Researcher: The surface this binder covers runs along a largely hydrophobic helix, then over loops and a more polar helix, on a glutaredoxin domain-containing protein from Streptosporangiaceae.

The target is: MSAISSVLSTTAISFLAAYTLWLVLTNLPRRGYASSFKDADHGGVVLYWRPGCRFCMRLRLRLRFTRLSYHEINIWKDQEAARFVRSVADGNETVPTVTVAGRAMVNPSLQQLIDAVKVSAPQLLPAEDGRKKPSQP

The starting minibinder, 90 residues long, is: SEEEIKAKLLAYLAYLIYIKAKLYYIYDYLRRELRRERRRALRRARSREERERIHRRYNEAEFKLEDAHNRAIIATNIKMIIVLLKLQQL

Computed backbone of the complex, before any changes:
Amino acid sequence: MSAISSVLSTTAISFLAAYTLWLVLTNLPRRGYASSFKDADHGGVVLYWRPGCRFCMRLRLRLRFTRLSYHEINIWKDQEAARFVRSVADGNETVPTVTVAGRAMVNPSLQQLIDAVKVSAPQLLPAEDGRKKPSQP
Amino acid sequence: SEEEIKAKLLAYLAYLIYIKAKLYYIYDYLRRELRRERRRALRRARSREERERIHRRYNEAEFKLEDAHNRAIIATNIKMIIVLLKLQQL
């Protein structure tokens, strides 16, 4: 096999393997963050998602690079969560949908989510440059 | 011979590519059908309780479809990787 053919083959294998791993990971709940509607901390950040939702997976991936504490709920497996999403998305099960301290945002960007946390639940943000309020526990 | 083995592996790879394309077509068709059926059922529903049962039923069906599709794609991709690795060693 020529050097060029071997490089092309290795490249194809690498992309296929990486994509396959991505499919596996994006269809599983994030360990330690998965919750039900009943058990979730609705005073913080709750992400409503479903498998196969591209925007949900993009947001979930970006959240992995934050230190934000949050819960995620698969609406296809939780009737109360699906009902809630329909109540805030005009009767549709539109995902991703995020609540921050009980306030719902349909299909928010990561920046919109972070901005809402800064206003409504700043205690969930990691410390920046060591600037914390002296009264924090 | 090495040429015969290579030809068989390439034929099998072509078959796997065809199967993957078929899986995406079937998935898209069934997903659209489930969504159409849900809409029809919701239009005929007469109570909030009936609407909730319809949503639960079709959410469960869509989850099962998504899961089955992803498992089939993953399995096909693994087979393709194995075939490509065997071809690389020839």

How do they meet?

Modeller: All structures and outcomes here are computed, with no measured affinities behind them. The binder's second helix lies along target Ile13, Leu16 and Thr20, crosses Pro51 and Trp76, and reaches Arg83 and Arg86. Every mutation is in the binder, and each design is compared with its parent, the best so far.

Researcher: What is the verdict on H55Q+L87V: tighter, looser or the same?

Modeller: Much looser, by prediction. His55 rests against target Arg86, and Leu87 only grazes target Met1; neither replacement keeps a steady contact. Binder Asn59 also loses its hydrogen bond to target Glu93. The histidine seems the likelier loss, though neither mutation is isolated.

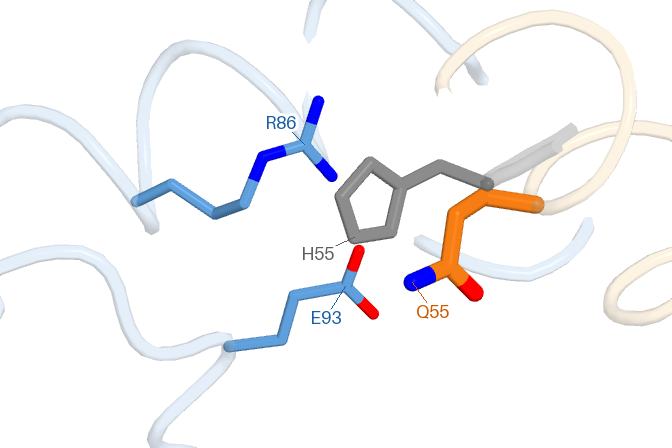
H55Q near target Arg86 and Glu93, with the old side chain gray, the new one orange and target residues blue. These views use one predicted model apiece and draw its polar contacts as dashes; a bond that most other predictions lack is treated as absent in the text.

Researcher: Is N59Y bad news for binding?

Modeller: Yes, predicted binding suffers badly. Asn59 sits against target Trp76 and hydrogen-bonds to Glu93, whereas tyrosine yields no reliable pose. Its ring may be too bulky for that polar spot.

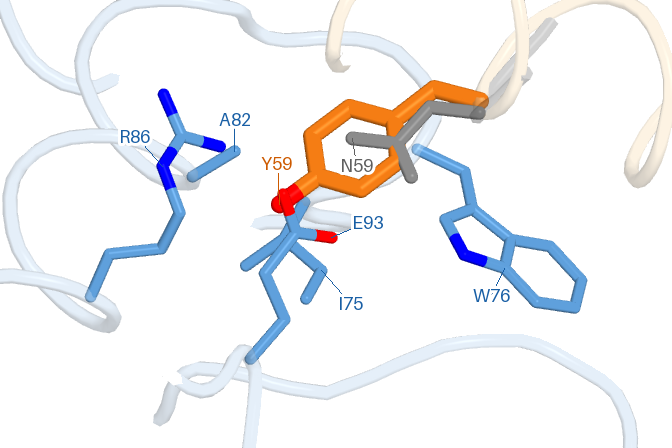
N59Y laid onto the parent's pose, with target Ile75, Trp76, Ala82, Arg86 and Glu93.

Researcher: Does R56Q+I74K make the association less stable?

Modeller: Yes, far less stable in the model, with no dependable pose. In the parent, Arg56 hydrogen-bonds to target Gln79, and Ile74 nestles among target Thr20, Leu23 and Val24. Burying a lysine there could be costly, though Gln56 may contribute.

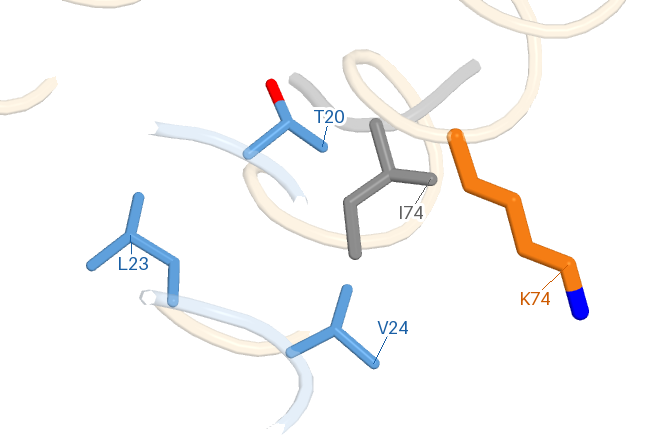
I74K beside target Thr20, Leu23 and Val24.

Researcher: What happens to binding with E52Y+L84D?

Modeller: It is predicted to fall sharply, and the pose becomes uncertain. Glu52 forms salt bridges with target Arg83 and Arg86, while Leu84 touches target Ile13. The design removes a complementary charge and puts a charge by a hydrophobic patch; either could hurt.

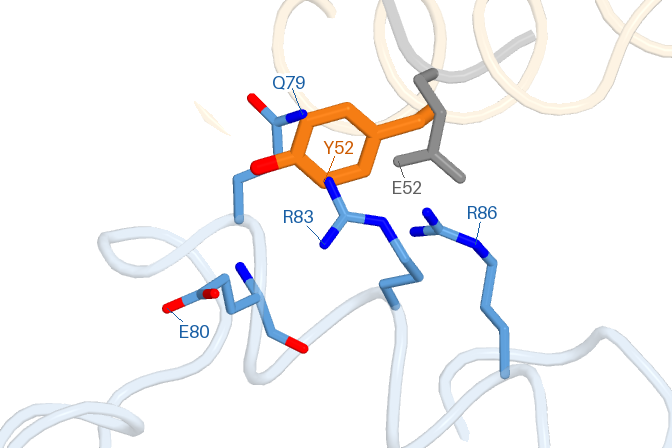
E52Y laid onto the parent's pose, with target Gln79, Glu80, Arg83 and Arg86.

Researcher: Is L87M tighter, looser or the same?

Modeller: About the same, as computed. Leucine and methionine both just brush target Met1, so this position seems peripheral. The parent stays.

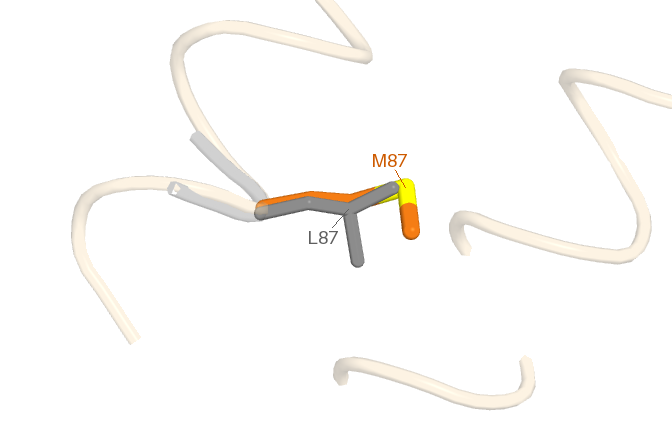
L87M, with no target residue close enough to draw.

Researcher: Does R56L spell trouble?

Modeller: Yes, modelled binding suffers greatly. Arg56 lies against target Gln79 and hydrogen-bonds to it, while leucine only skims Trp76, Lys77 and Gln79. Binder His55 and Glu66 also lose contact with target Arg86 and Trp76, respectively, so leucine may unsettle this whole stretch.

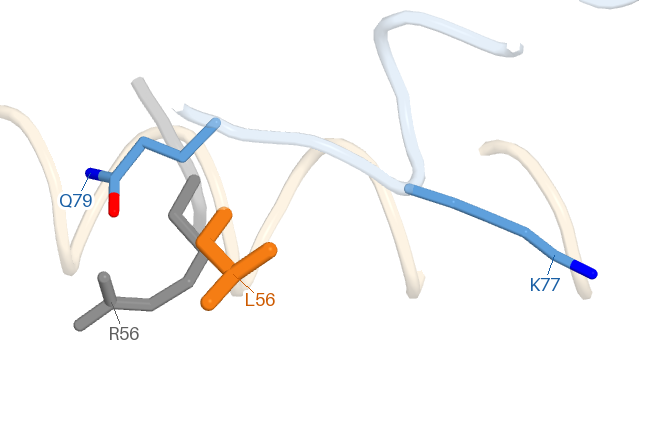
R56L near target Lys77 and Gln79.

Researcher: Does L84Y destabilize the complex?

Modeller: No, predicted stability is about the same. Tyrosine takes over leucine's contact with target Ile13, although binder Leu85 loses its own. A ring appears to fit without benefit, and the starting design remains the parent.

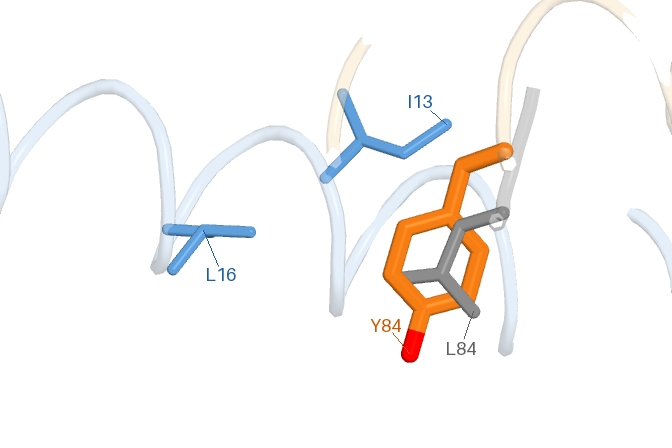
L84Y with target Ile13 and Leu16.

Researcher: Where does binding go with F63Q?

Modeller: It likely goes up in the prediction. Phe63 lies against target Pro51, Trp76 and Lys77. Glutamine gives up Pro51, keeps the others and hydrogen-bonds to target Asn74. That polar pairing may outweigh the lost packing, including binder Glu66's on target Trp76. This becomes the parent.

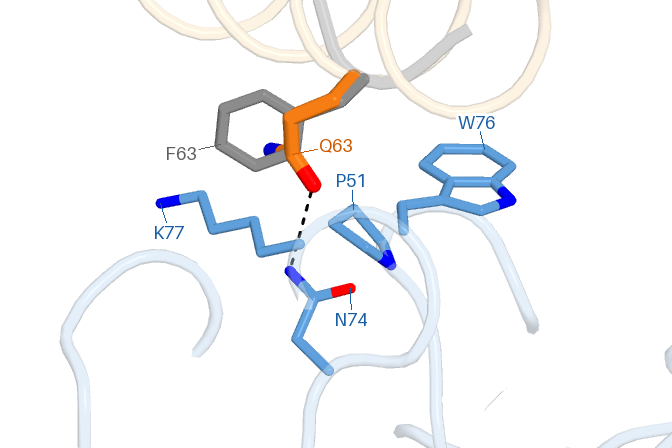
F63Q among target Pro51, Asn74, Trp76 and Lys77.

Researcher: And your verdict on E62M+E66Q+D67M?

Modeller: Tighter, by prediction. Met62 keeps glutamate's contact with target Trp76. Gln66 extends from target Pro51 to Gly52 and Trp76, and Met67 reaches Pro51, where aspartate had no steady partner. Binder Arg38 loses its salt bridge to target Glu93. Neutral side chains plausibly suit this ring-lined surface better than acids, but no single mutation can take the credit. All three carry forward.

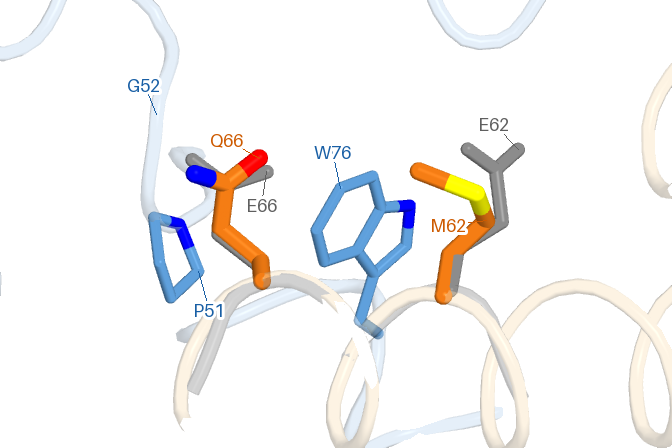
E66Q and E62M with target Pro51, Gly52 and Trp76.

Researcher: Is Q88R bad news?

Modeller: No, the prediction is neutral. Gln88 touches target Ser9 and hydrogen-bonds to Thr10. Arginine bonds to Ser6, Ser9 and Thr10 and touches Met1, but such bonds at the edge may gain little over bonds to water. Gln88 stays.

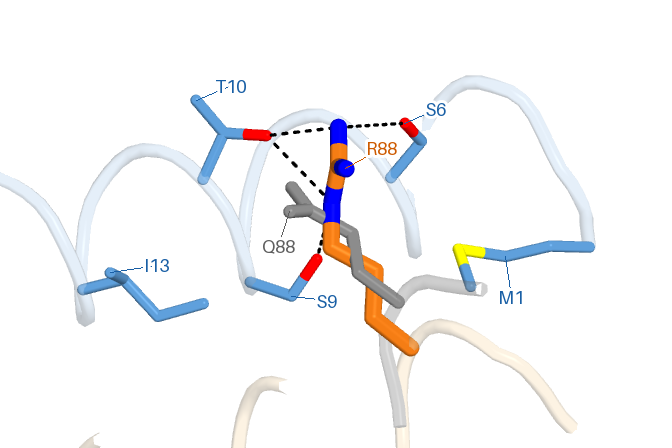
Q88R with target Met1, Ser6, Ser9, Thr10 and Ile13.

Researcher: Does Q66K+I78S+L87D weaken the association?

Modeller: Yes, severely in the model, leaving no credible pose. Gln66 fits against target Pro51, Gly52 and Trp76, while Ile78 and Leu87 only graze target Thr20 and Met1, respectively. Lysine near target Arg50 is a suspect, but the effects cannot be separated.

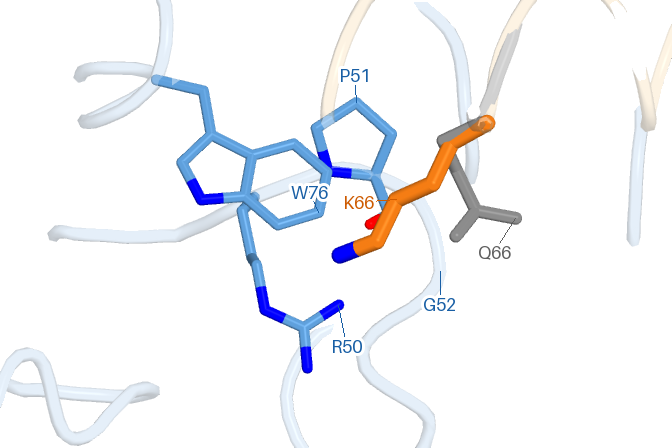
Q66K laid onto the parent's pose, with target Arg50, Pro51, Gly52 and Trp76.

Researcher: What becomes of binding with R56A+M80Y?

Modeller: It is expected to stay put, so the parent stays too. Alanine still touches target Gln79, to which Arg56 no longer hydrogen-bonds in this parent, and tyrosine replaces methionine against target Leu16. Arginine thus looks dispensable here. Leucine's earlier penalty may reflect its shape or the different parent.

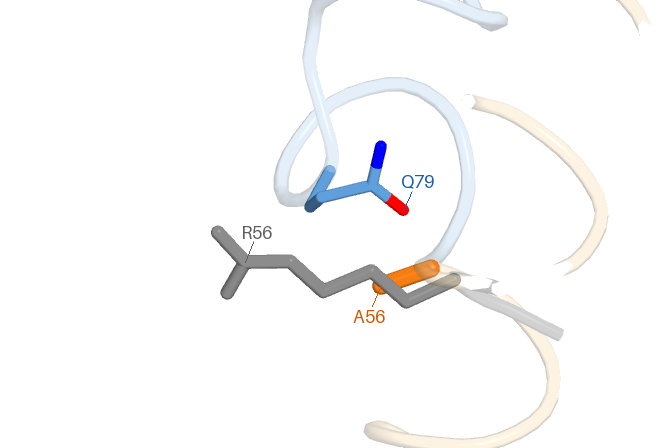
R56A beside target Gln79.

Researcher: Tighter, looser or unchanged for Y12K+N70F?

Modeller: Tighter, as modelled. Position 12, in the binder's first helix, has no steady target contact either way. Phe70 trades asparagine's hydrogen bond to target Asn27 for packing across Leu23, Asn27, Pro51 and Gly52. A ring bridging helix and loop is a plausible explanation, though Lys12 could help indirectly. Both enter the parent.

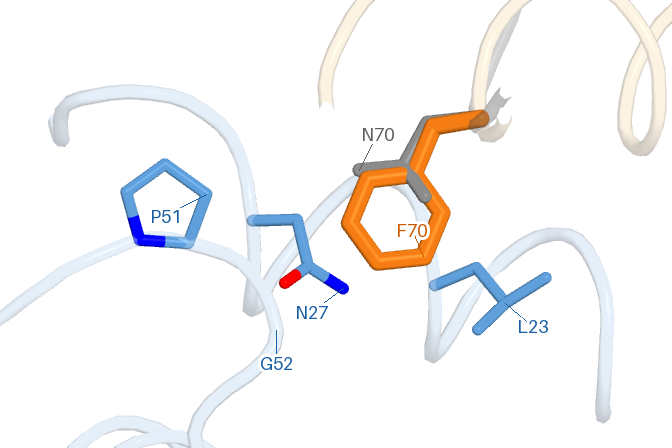
N70F among target Leu23, Asn27, Pro51 and Gly52.

Researcher: Does M80F+I81M hurt binding?

Modeller: No, it is neutral in the prediction. Position 80 still meets target Leu16, and position 81 still meets Leu16 and Ala17, while binder Asn77 loses its packing against target Thr20. This patch seems to accept several hydrophobic shapes. Neither mutation is kept.

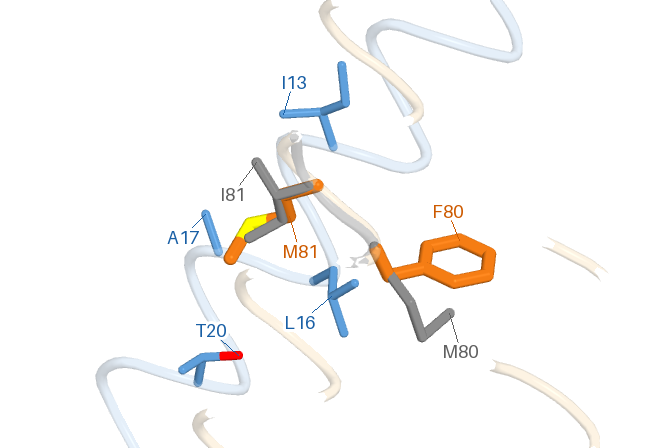
I81M and M80F with target Ile13, Leu16, Ala17 and Thr20.

Researcher: Does I81M alone make the complex less stable?

Modeller: No, computed stability is about the same, and Ile81 stays. Methionine likewise covers target Leu16 and Ala17. Binder Asn77 again loses packing on target Thr20, while binder Gln88 gains some on target Ser9, suggesting a small readjustment.

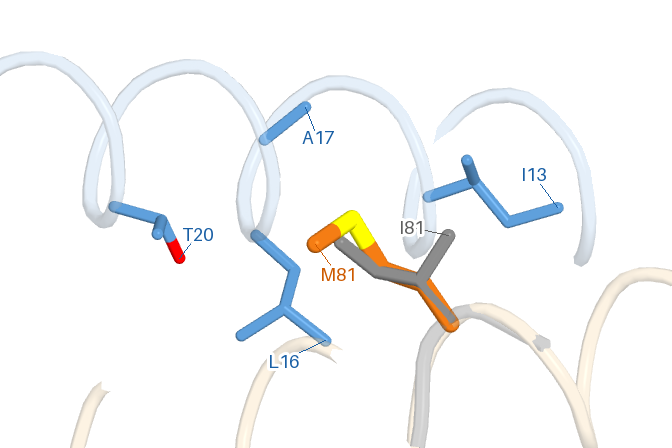
I81M alone, with target Ile13, Leu16, Ala17 and Thr20.

Researcher: What happens with N59R+Q63D+N77M?

Modeller: Predicted binding drops steeply. Arg59 turns asparagine's hydrogen bond with target Glu93 into a salt bridge, but approaches the like-charged Arg86. Asp63 keeps glutamine's contacts. Met77 gains target Tyr19 but loses asparagine's hydrogen bond to Thr20. Binder Glu52 and His55 also lose packing on the target arginines. Repulsion or the lost bond could be responsible, and none of these mutations is kept.

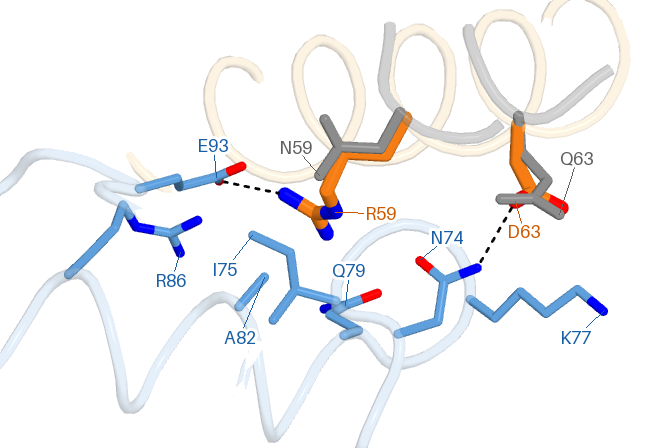
N59R and Q63D with target Asn74, Ile75, Lys77, Gln79, Ala82, Arg86 and Glu93.

Researcher: Which design is best overall?

Modeller: The one carrying Y12K+E62M+F63Q+E66Q+D67M+N70F, predicted to bind far better than the start, with a confidently modelled interface.

Its sequence is: SEEEIKAKLLAKLAYLIYIKAKLYYIYDYLRRELRRERRRALRRARSREERERIHRRYNEAMQKLQMAHFRAIIATNIKMIIVLLKLQQL

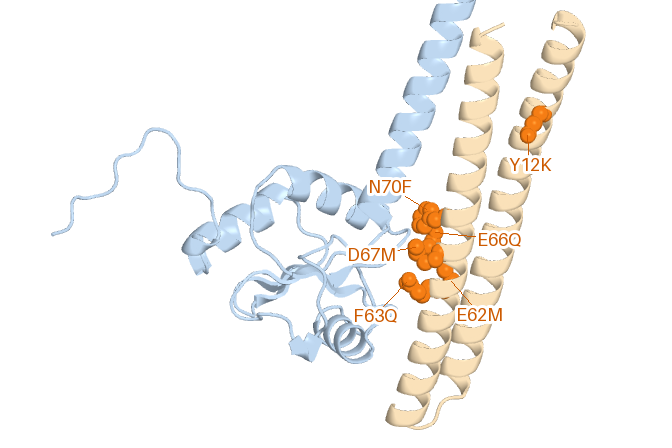
The final complex, with the target pale blue, the binder pale orange and side chains that differ from the start as orange spheres.

Researcher: So what does this target want from a binder?

Modeller: The predictions favor hydrophobic side chains at binder positions 74, 80, 81, 84 and 85 along the target helix, with some freedom of shape at 80, 81 and 84. Around target Pro51 and Trp76, they favor neutral Met62, Gln66 and Met67 as a group, with Phe70 reaching toward target Leu23.

They also favor polar residues with a matching partner: binder Gln63 with target Asn74, Asn59 with Glu93, Asn77 with Thr20, and Glu52 and His55 by the target's arginines. They disfavor tyrosine at 59 and leucine at 56. Charges at 74 or 84, lysine at 66 and arginine at 59 also look worth avoiding, though each appears only alongside other mutations.